Fitting a nanobody to an RloB family protein

How does a binder cover an oily patch of protein while also satisfying the charged groups around it? That is the problem posed by this site on an RloB family protein from Streptosporangiales, where tryptophans and aliphatic side chains lie among glutamates, aspartates, lysines and arginines. Burying nonpolar surface generally pays, but taking water away from a charge is costly unless a partner replaces it.

The target sequence is MVPRRSSMRPSSLSSSKRVISSMPRGNRPLDRKSGKPKPPRKRLSIYCEGRVTEKIYFCGLRSTLRAANVDVRVVPTKGNSHSIVRYAINDTGLARRSDIDFQRGDQVWCVFDVEAPQCHPGIEEAEKLASKYGIKLAVSNPCFELWLLLHFQEQRAYLTTANACTKLAVHLPDYNKRISFDAFAELYSGGRSRAVDLGAKFGEAANLVERNPWSSVWVLVDHIKSFSNE

The starting nanobody is QVQLQESGGGLVQAGGSLRLSCAAAGRTFSTDAMGWFRQAPGKEREFVGTMLLDIGTTYYADSVKGRFIISRDNAKNTVYLQMNSLKPEDTAVYYCAASNPLRIFGTSNRYWGQGTQVTVSS

The two are predicted to dock like this:
Amino acid sequence: MVPRRSSMRPSSLSSSKRVISSMPRGNRPLDRKSGKPKPPRKRLSIYCEGRVTEKIYFCGLRSTLRAANVDVRVVPTKGNSHSIVRYAINDTGLARRSDIDFQRGDQVWCVFDVEAPQCHPGIEEAEKLASKYGIKLAVSNPCFELWLLLHFQEQRAYLTTANACTKLAVHLPDYNKRISFDAFAELYSGGRSRAVDLGAKFGEAANLVERNPWSSVWVLVDHIKSFSNE
Amino acid sequence: QVQLQESGGGLVQAGGSLRLSCAAAGRTFSTDAMGWFRQAPGKEREFVGTMLLDIGTTYYADSVKGRFIISRDNAKNTVYLQMNSLKPEDTAVYYCAASNPLRIFGTSNRYWGQGTQVTVSS
């Protein structure tokens, strides 16, 4: 792997925010007399549609992390698949560097829906763009509510976005107001298993739109949970 | 562009063991999972197992669970497939594959190695 330092990049990120609050980030040297400094926390940024559901889910998941070596940043955005990826590129400064700081172990994830019966345009383009910048994707077909539904039950037959929401509401009568992450945390193992099984079922479908129902959100959640007790 | 090179294939008696290696070179930051597929004569290429590189989590096809183990060498960009208790039906060309998190189980939109032949005799 080629270190980022060999690129000889000027420090052009004068307006950096969450990644570089008021102190330098990365594997910086000792600052204390009593011992070696703790390494800077790895950052995992999640760019998602600005709906309350995704925000509550990921913020709730973040709250279950103990004193870990990771800073989970949840960024609600507006837009569709390709727009969310573009937003993430600009917000992280990747457009100027064209990569993620892999030496520090930072990750950038974009979370979006395919939708059904009418899919969002540009899903394939979003995947290509994300690959170019090292952005990871977590995608649900038809929607994030399918991922939530899998926590409660199997769903192997095709469904629309509206169907997924209706089915989820049976399990969560107050869904349209607020969800509690605690229920999902308790049910995660079952939901994950169901999502993995759907992944295997639809793995040969090259077109993501054809993978209905399906979700890869479990991959993102596994990454987040891997930082607990580190 | 990611380039993958398999090695370690060969002929082995049923019940025996074999370890395949896959070295990755090139642009590896777009590779989130590395794994193995196989193709027997006259059959479709099928999933064997995969590892999520950042976290070490593995997933295996039912036909190989408990017999095959994926591991990696963090100092090298290399993933291994340890194949134990081999059966004649494991005879196939084994392919190393690399992908993003959306495509860890299927054959589409992956980077592929050239393949290495594994033959398990009765």

Residues are numbered sequentially along each chain, without an antibody numbering scheme. All structures and outcomes here are computed predictions, untested by experiment. Each design makes one mutation in the best nanobody so far, the incumbent, and is compared with it. The starting nanobody is the first incumbent, and it meets the target with all three binding loops, CDR1, CDR2 and CDR3.

Is S108D a mutation you would regret ordering? Probably, since predicted binding gets worse. This CDR3 serine rests against target A206, and the aspartate does the same. It gains no partner for its charge, so the likely cost is a carboxylate held beside a nonpolar side chain.

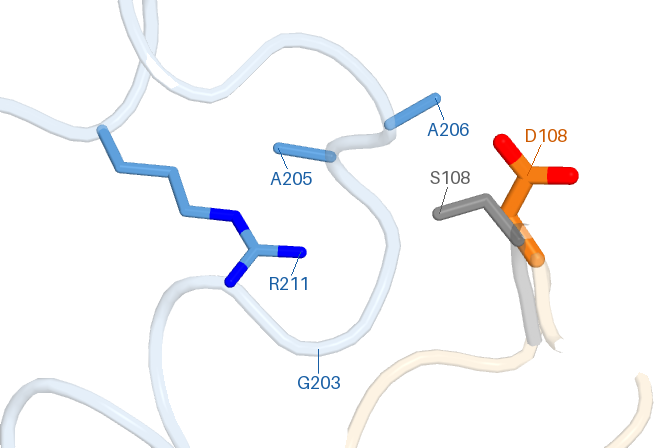
S108D is shown near target G203, A205, A206 and R211, with the old side chain gray, the new one orange and the target's residues blue. These views use one predicted model apiece and draw its polar contacts as dashes; the text counts only contacts that most of the models share.

Is binding diminished in the T107D design? Yes, it is predicted to be weaker. The CDR3 threonine hydrogen-bonds to target E204, partly through the backbone. Aspartate loses these bonds and puts a negative charge near the glutamate, which probably turns attraction into repulsion.

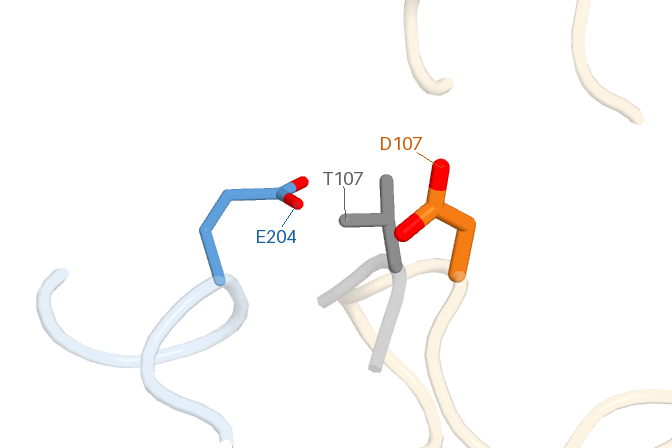
T107D is shown with target E204.

What about L102Y, a good idea or a bad one? A bad one, as computed binding drops sharply. The CDR3 leucine nestles among target E127, L137, V139 and W214, with a backbone hydrogen bond to target R211. With tyrosine, the nanobody cannot be placed reliably, so there are no new contacts to read. The larger ring may simply not fit.

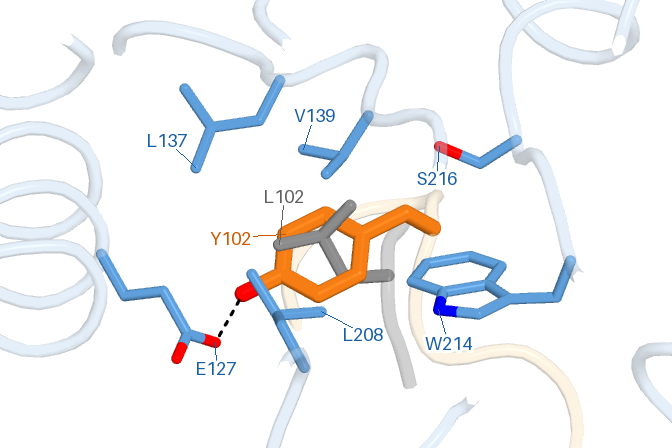
L102Y is shown among target E127, L137, V139 and W214.

With G106K, is binding tightened or loosened? Greatly loosened, by the look of the prediction. The CDR3 glycine only grazes target G203 and E204, and the lysine design has no trustworthy bound arrangement. Such light contact does not explain so large a loss, but the loop may need glycine's small size or its unusual backbone freedom.

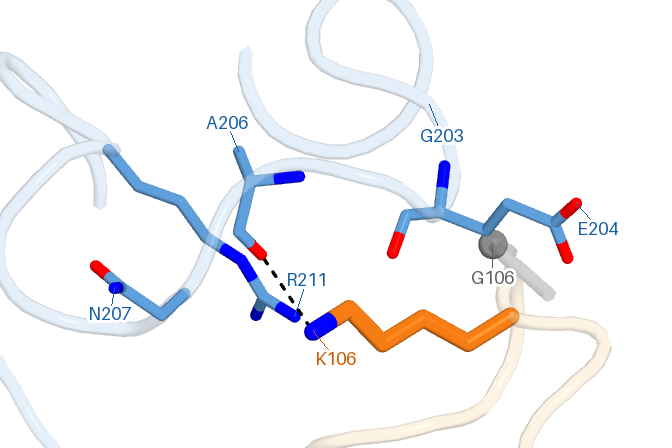
G106K is shown near target G203, E204, A206 and R211.

Would you regret ordering P101I? No, it improves predicted binding. The CDR3 proline lies against target W109 and V219. Isoleucine keeps both and also reaches K136 and L137 on a target strand. Fuller nonpolar packing plausibly explains the gain, even though binder F105 loses contact with target W218. This design becomes the incumbent.

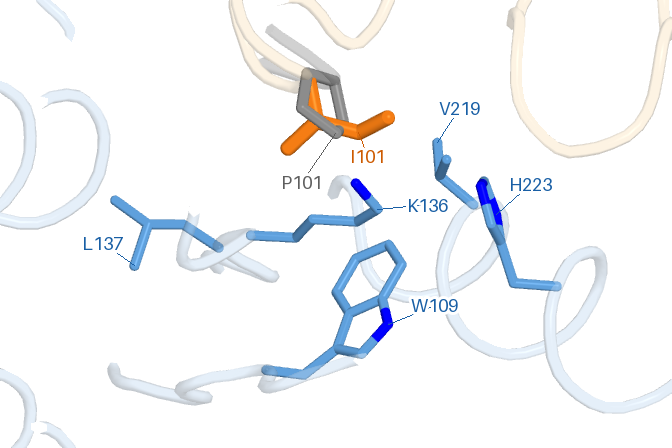
P101I is shown with target W109, K136, L137 and V219.

Does I104L diminish binding? No, modelled binding is enhanced. In the incumbent, this CDR3 isoleucine has no consistent contact with the target, whereas leucine lies against target W218 and makes a backbone hydrogen bond to target E204. The nanobody also shifts: its D54 gains a hydrogen bond to target Q107, its I55 reaches target F227, and its Y59 trades target W218 for A200. Moving the side chain's branch away from the backbone may let the loop settle better. The new incumbent carries both P101I and I104L.

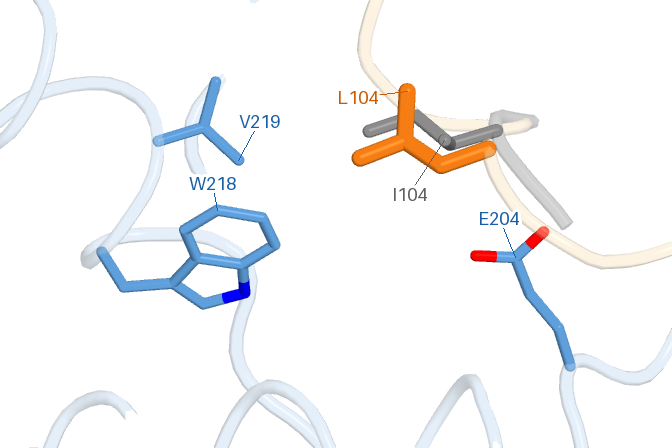
I104L is shown with target E204, W218 and V219.

Is N100L a good idea or a bad one for binding? A bad one, as predicted affinity falls. The CDR3 asparagine hydrogen-bonds to E127 and S131 on a target helix. Leucine is similar in size and touches both, but its side chain cannot form those bonds. Other contacts rearrange too, yet the simplest reading is that this polar spot needs a polar partner.

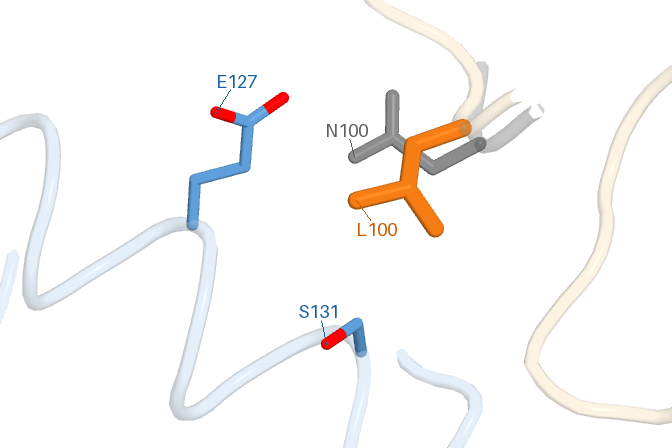
N100L is shown with target E127 and S131.

Does L102G tighten the hold or loosen it? It loosens the computed hold a great deal. Glycine keeps the backbone hydrogen bond to target R211 but gives up leucine's packing with target E127, L137, V139, L208 and W214. Binder N100 also loses its bond to target E127. Taken with the tyrosine result, this suggests a pocket that must be filled but has limited room.

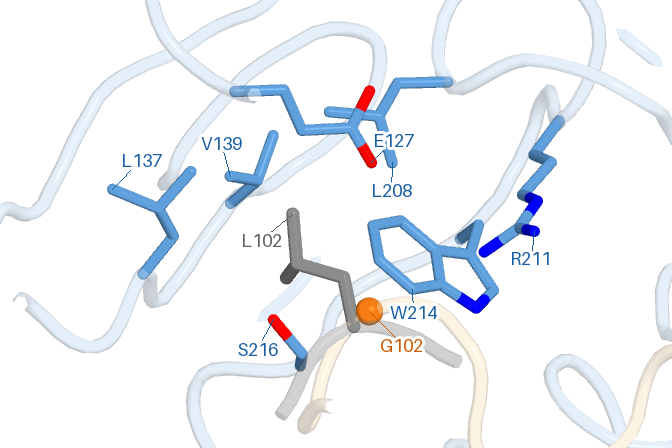
L102G is shown among target E127, L137, V139, L208, R211 and W214.

Would ordering D32T be cause for regret? Probably, because binding is expected to worsen. The CDR1 aspartate forms a salt bridge with target K136, while threonine merely touches the lysine. Hydrogen bonds from binder D54 to target Q107 and from binder N100 to target S131 disappear as well. Contact alone seems a poor substitute for the charge pair.

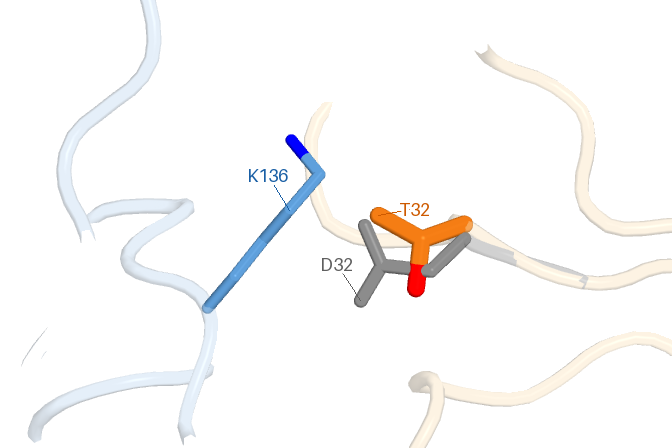
D32T is shown with target K136.

Is binding diminished by T57N? No, it is predicted to stay about the same. The CDR2 threonine only brushes target R192 and D222, and asparagine makes a hydrogen bond to that aspartate. At the edge of an interface, such a bond may do little more than replace one to water. The incumbent keeps its threonine.

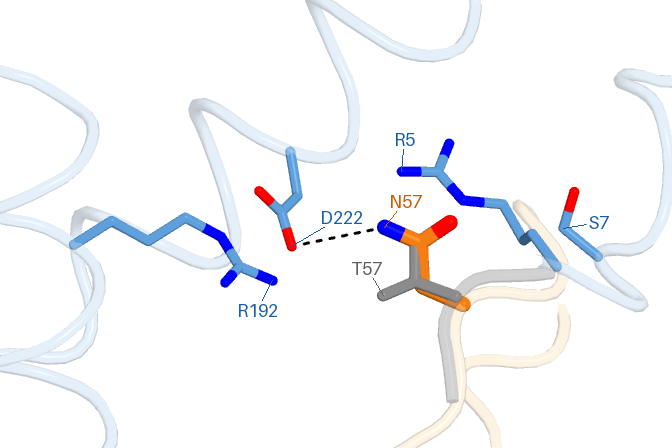
T57N is shown near target R5, S7, R192 and D222.

And R103H, good idea or bad? Bad, as modelled binding drops. The CDR3 arginine forms a salt bridge with target E127 and a hydrogen bond to the backbone of target A206, although it sits near the positive target R211. Histidine hydrogen-bonds to target E127 and R211 instead, and binder N100 loses its bond to that glutamate. Arginine's charge and reach appear to be worth more than relief from the nearby like charge.

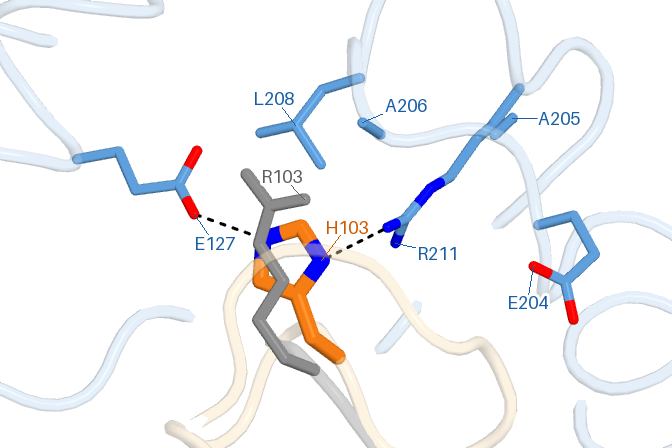
R103H is shown with target E127, A206, L208 and R211.

With Y59R, is binding tighter or looser? Much looser, according to the prediction. The CDR2 tyrosine covers V196 and A200 on a target helix, and arginine keeps only the valine. Contacts elsewhere are both gained and lost. A charged group probably suits this nonpolar patch poorly, though the contacts alone hardly account for the size of the loss.

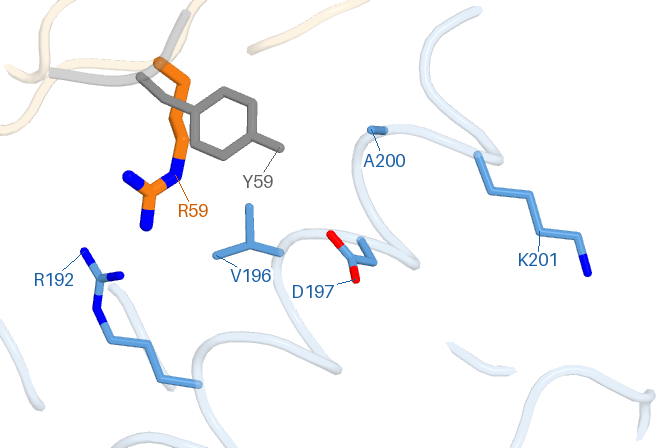
Y59R is shown with target R192, V196, A200 and K201.

Is L104F an order you would regret? Very likely, since predicted binding gets far worse. Leucine's packing against target W218 and its backbone bond to target E204 both vanish, and phenylalanine finds no lasting contact in return. Binder D54, I55 and Y59 also lose the contacts they gained with I104L. Isoleucine, leucine and phenylalanine are all hydrophobic, so shape seems to decide among them.

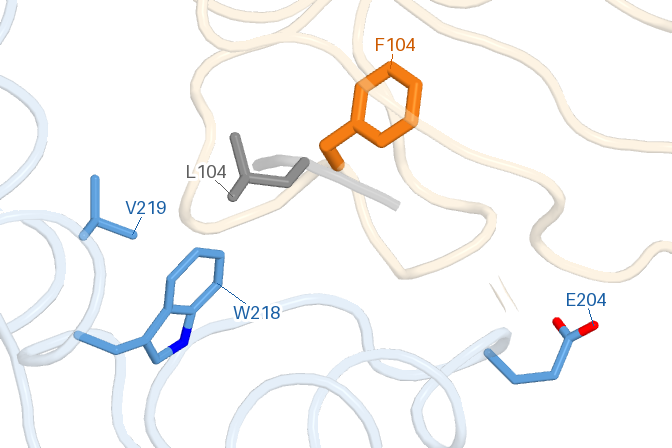
L104F is shown with target E204, W218 and V219.

Is binding diminished in the Y59M design? No, computed binding is essentially undiminished. Methionine leaves target V196 and A200 and leans on target W218 instead. Set beside the arginine result, this suggests that the position accepts different uncharged side chains that can find nonpolar surface. With no clear gain, the incumbent keeps its tyrosine.

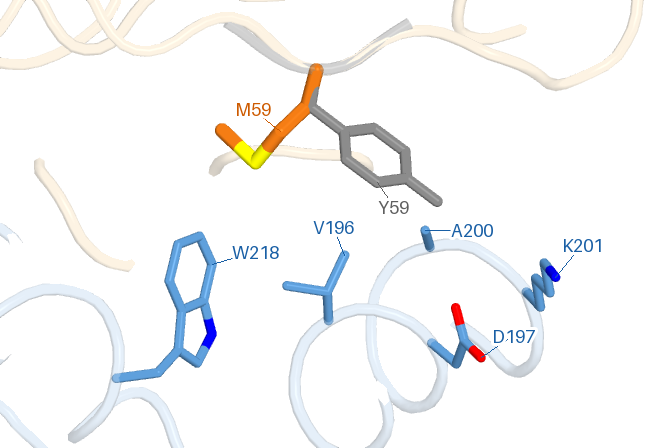
Y59M is shown with target V196, A200 and W218.

Is D54H a good or a bad idea? Neither, really, as predicted binding holds steady. The CDR2 aspartate has a hydrogen bond to target Q107 and a salt bridge with target K136, while histidine simply rests against the lysine. Binder D32 now also presses against that lysine and may be partner enough for its charge. The mutation is not carried forward.

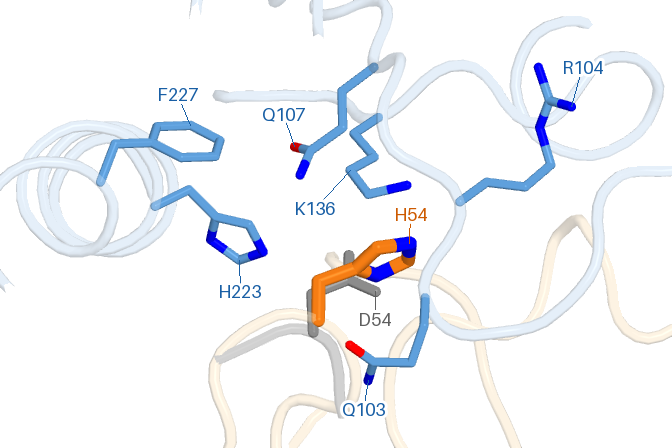
D54H is shown with target Q107, K136, H223 and F227.

The best design overall carries P101I and I104L. It is predicted to bind far better than the starting nanobody, and its interface is modelled with confidence.

Its sequence is QVQLQESGGGLVQAGGSLRLSCAAAGRTFSTDAMGWFRQAPGKEREFVGTMLLDIGTTYYADSVKGRFIISRDNAKNTVYLQMNSLKPEDTAVYYCAASNILRLFGTSNRYWGQGTQVTVSS

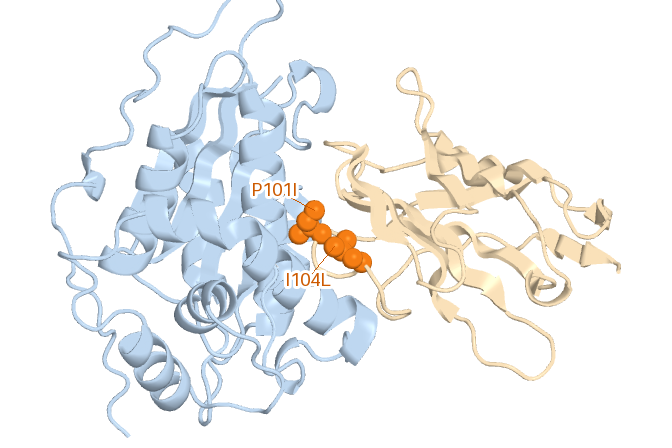
The whole final complex is shown with the target pale blue, the binder pale orange and the side chains from P101I and I104L as orange spheres.

So what does this target want from a binder? The predictions favor a CDR3 with well-fitted aliphatic side chains: isoleucine at 101 against target W109, K136, L137 and V219, leucine at 102 in the pocket around target V139 and W214, and leucine at 104 against target W218. Binder F29, L52, I55 and F105 add further packing, though no mutation tests them.

Around that core, they favor matched polar partners, with binder N100 and R103 facing target E127 and binder D32 paired with target K136. Glycine is preferred to lysine at binder position 106, and threonine and serine to aspartate at 107 and 108. CDR2 looks more forgiving, accepting histidine at 54, asparagine at 57 or methionine at 59, each without gain.

The predictions argue against emptying the pocket at binder position 102, swapping the leucines at 102 or 104 for aromatic rings, removing the hydrogen bonds at 100 or the salt bridges at 32 and 103, and introducing charges without partners at 59 or from 106 to 108.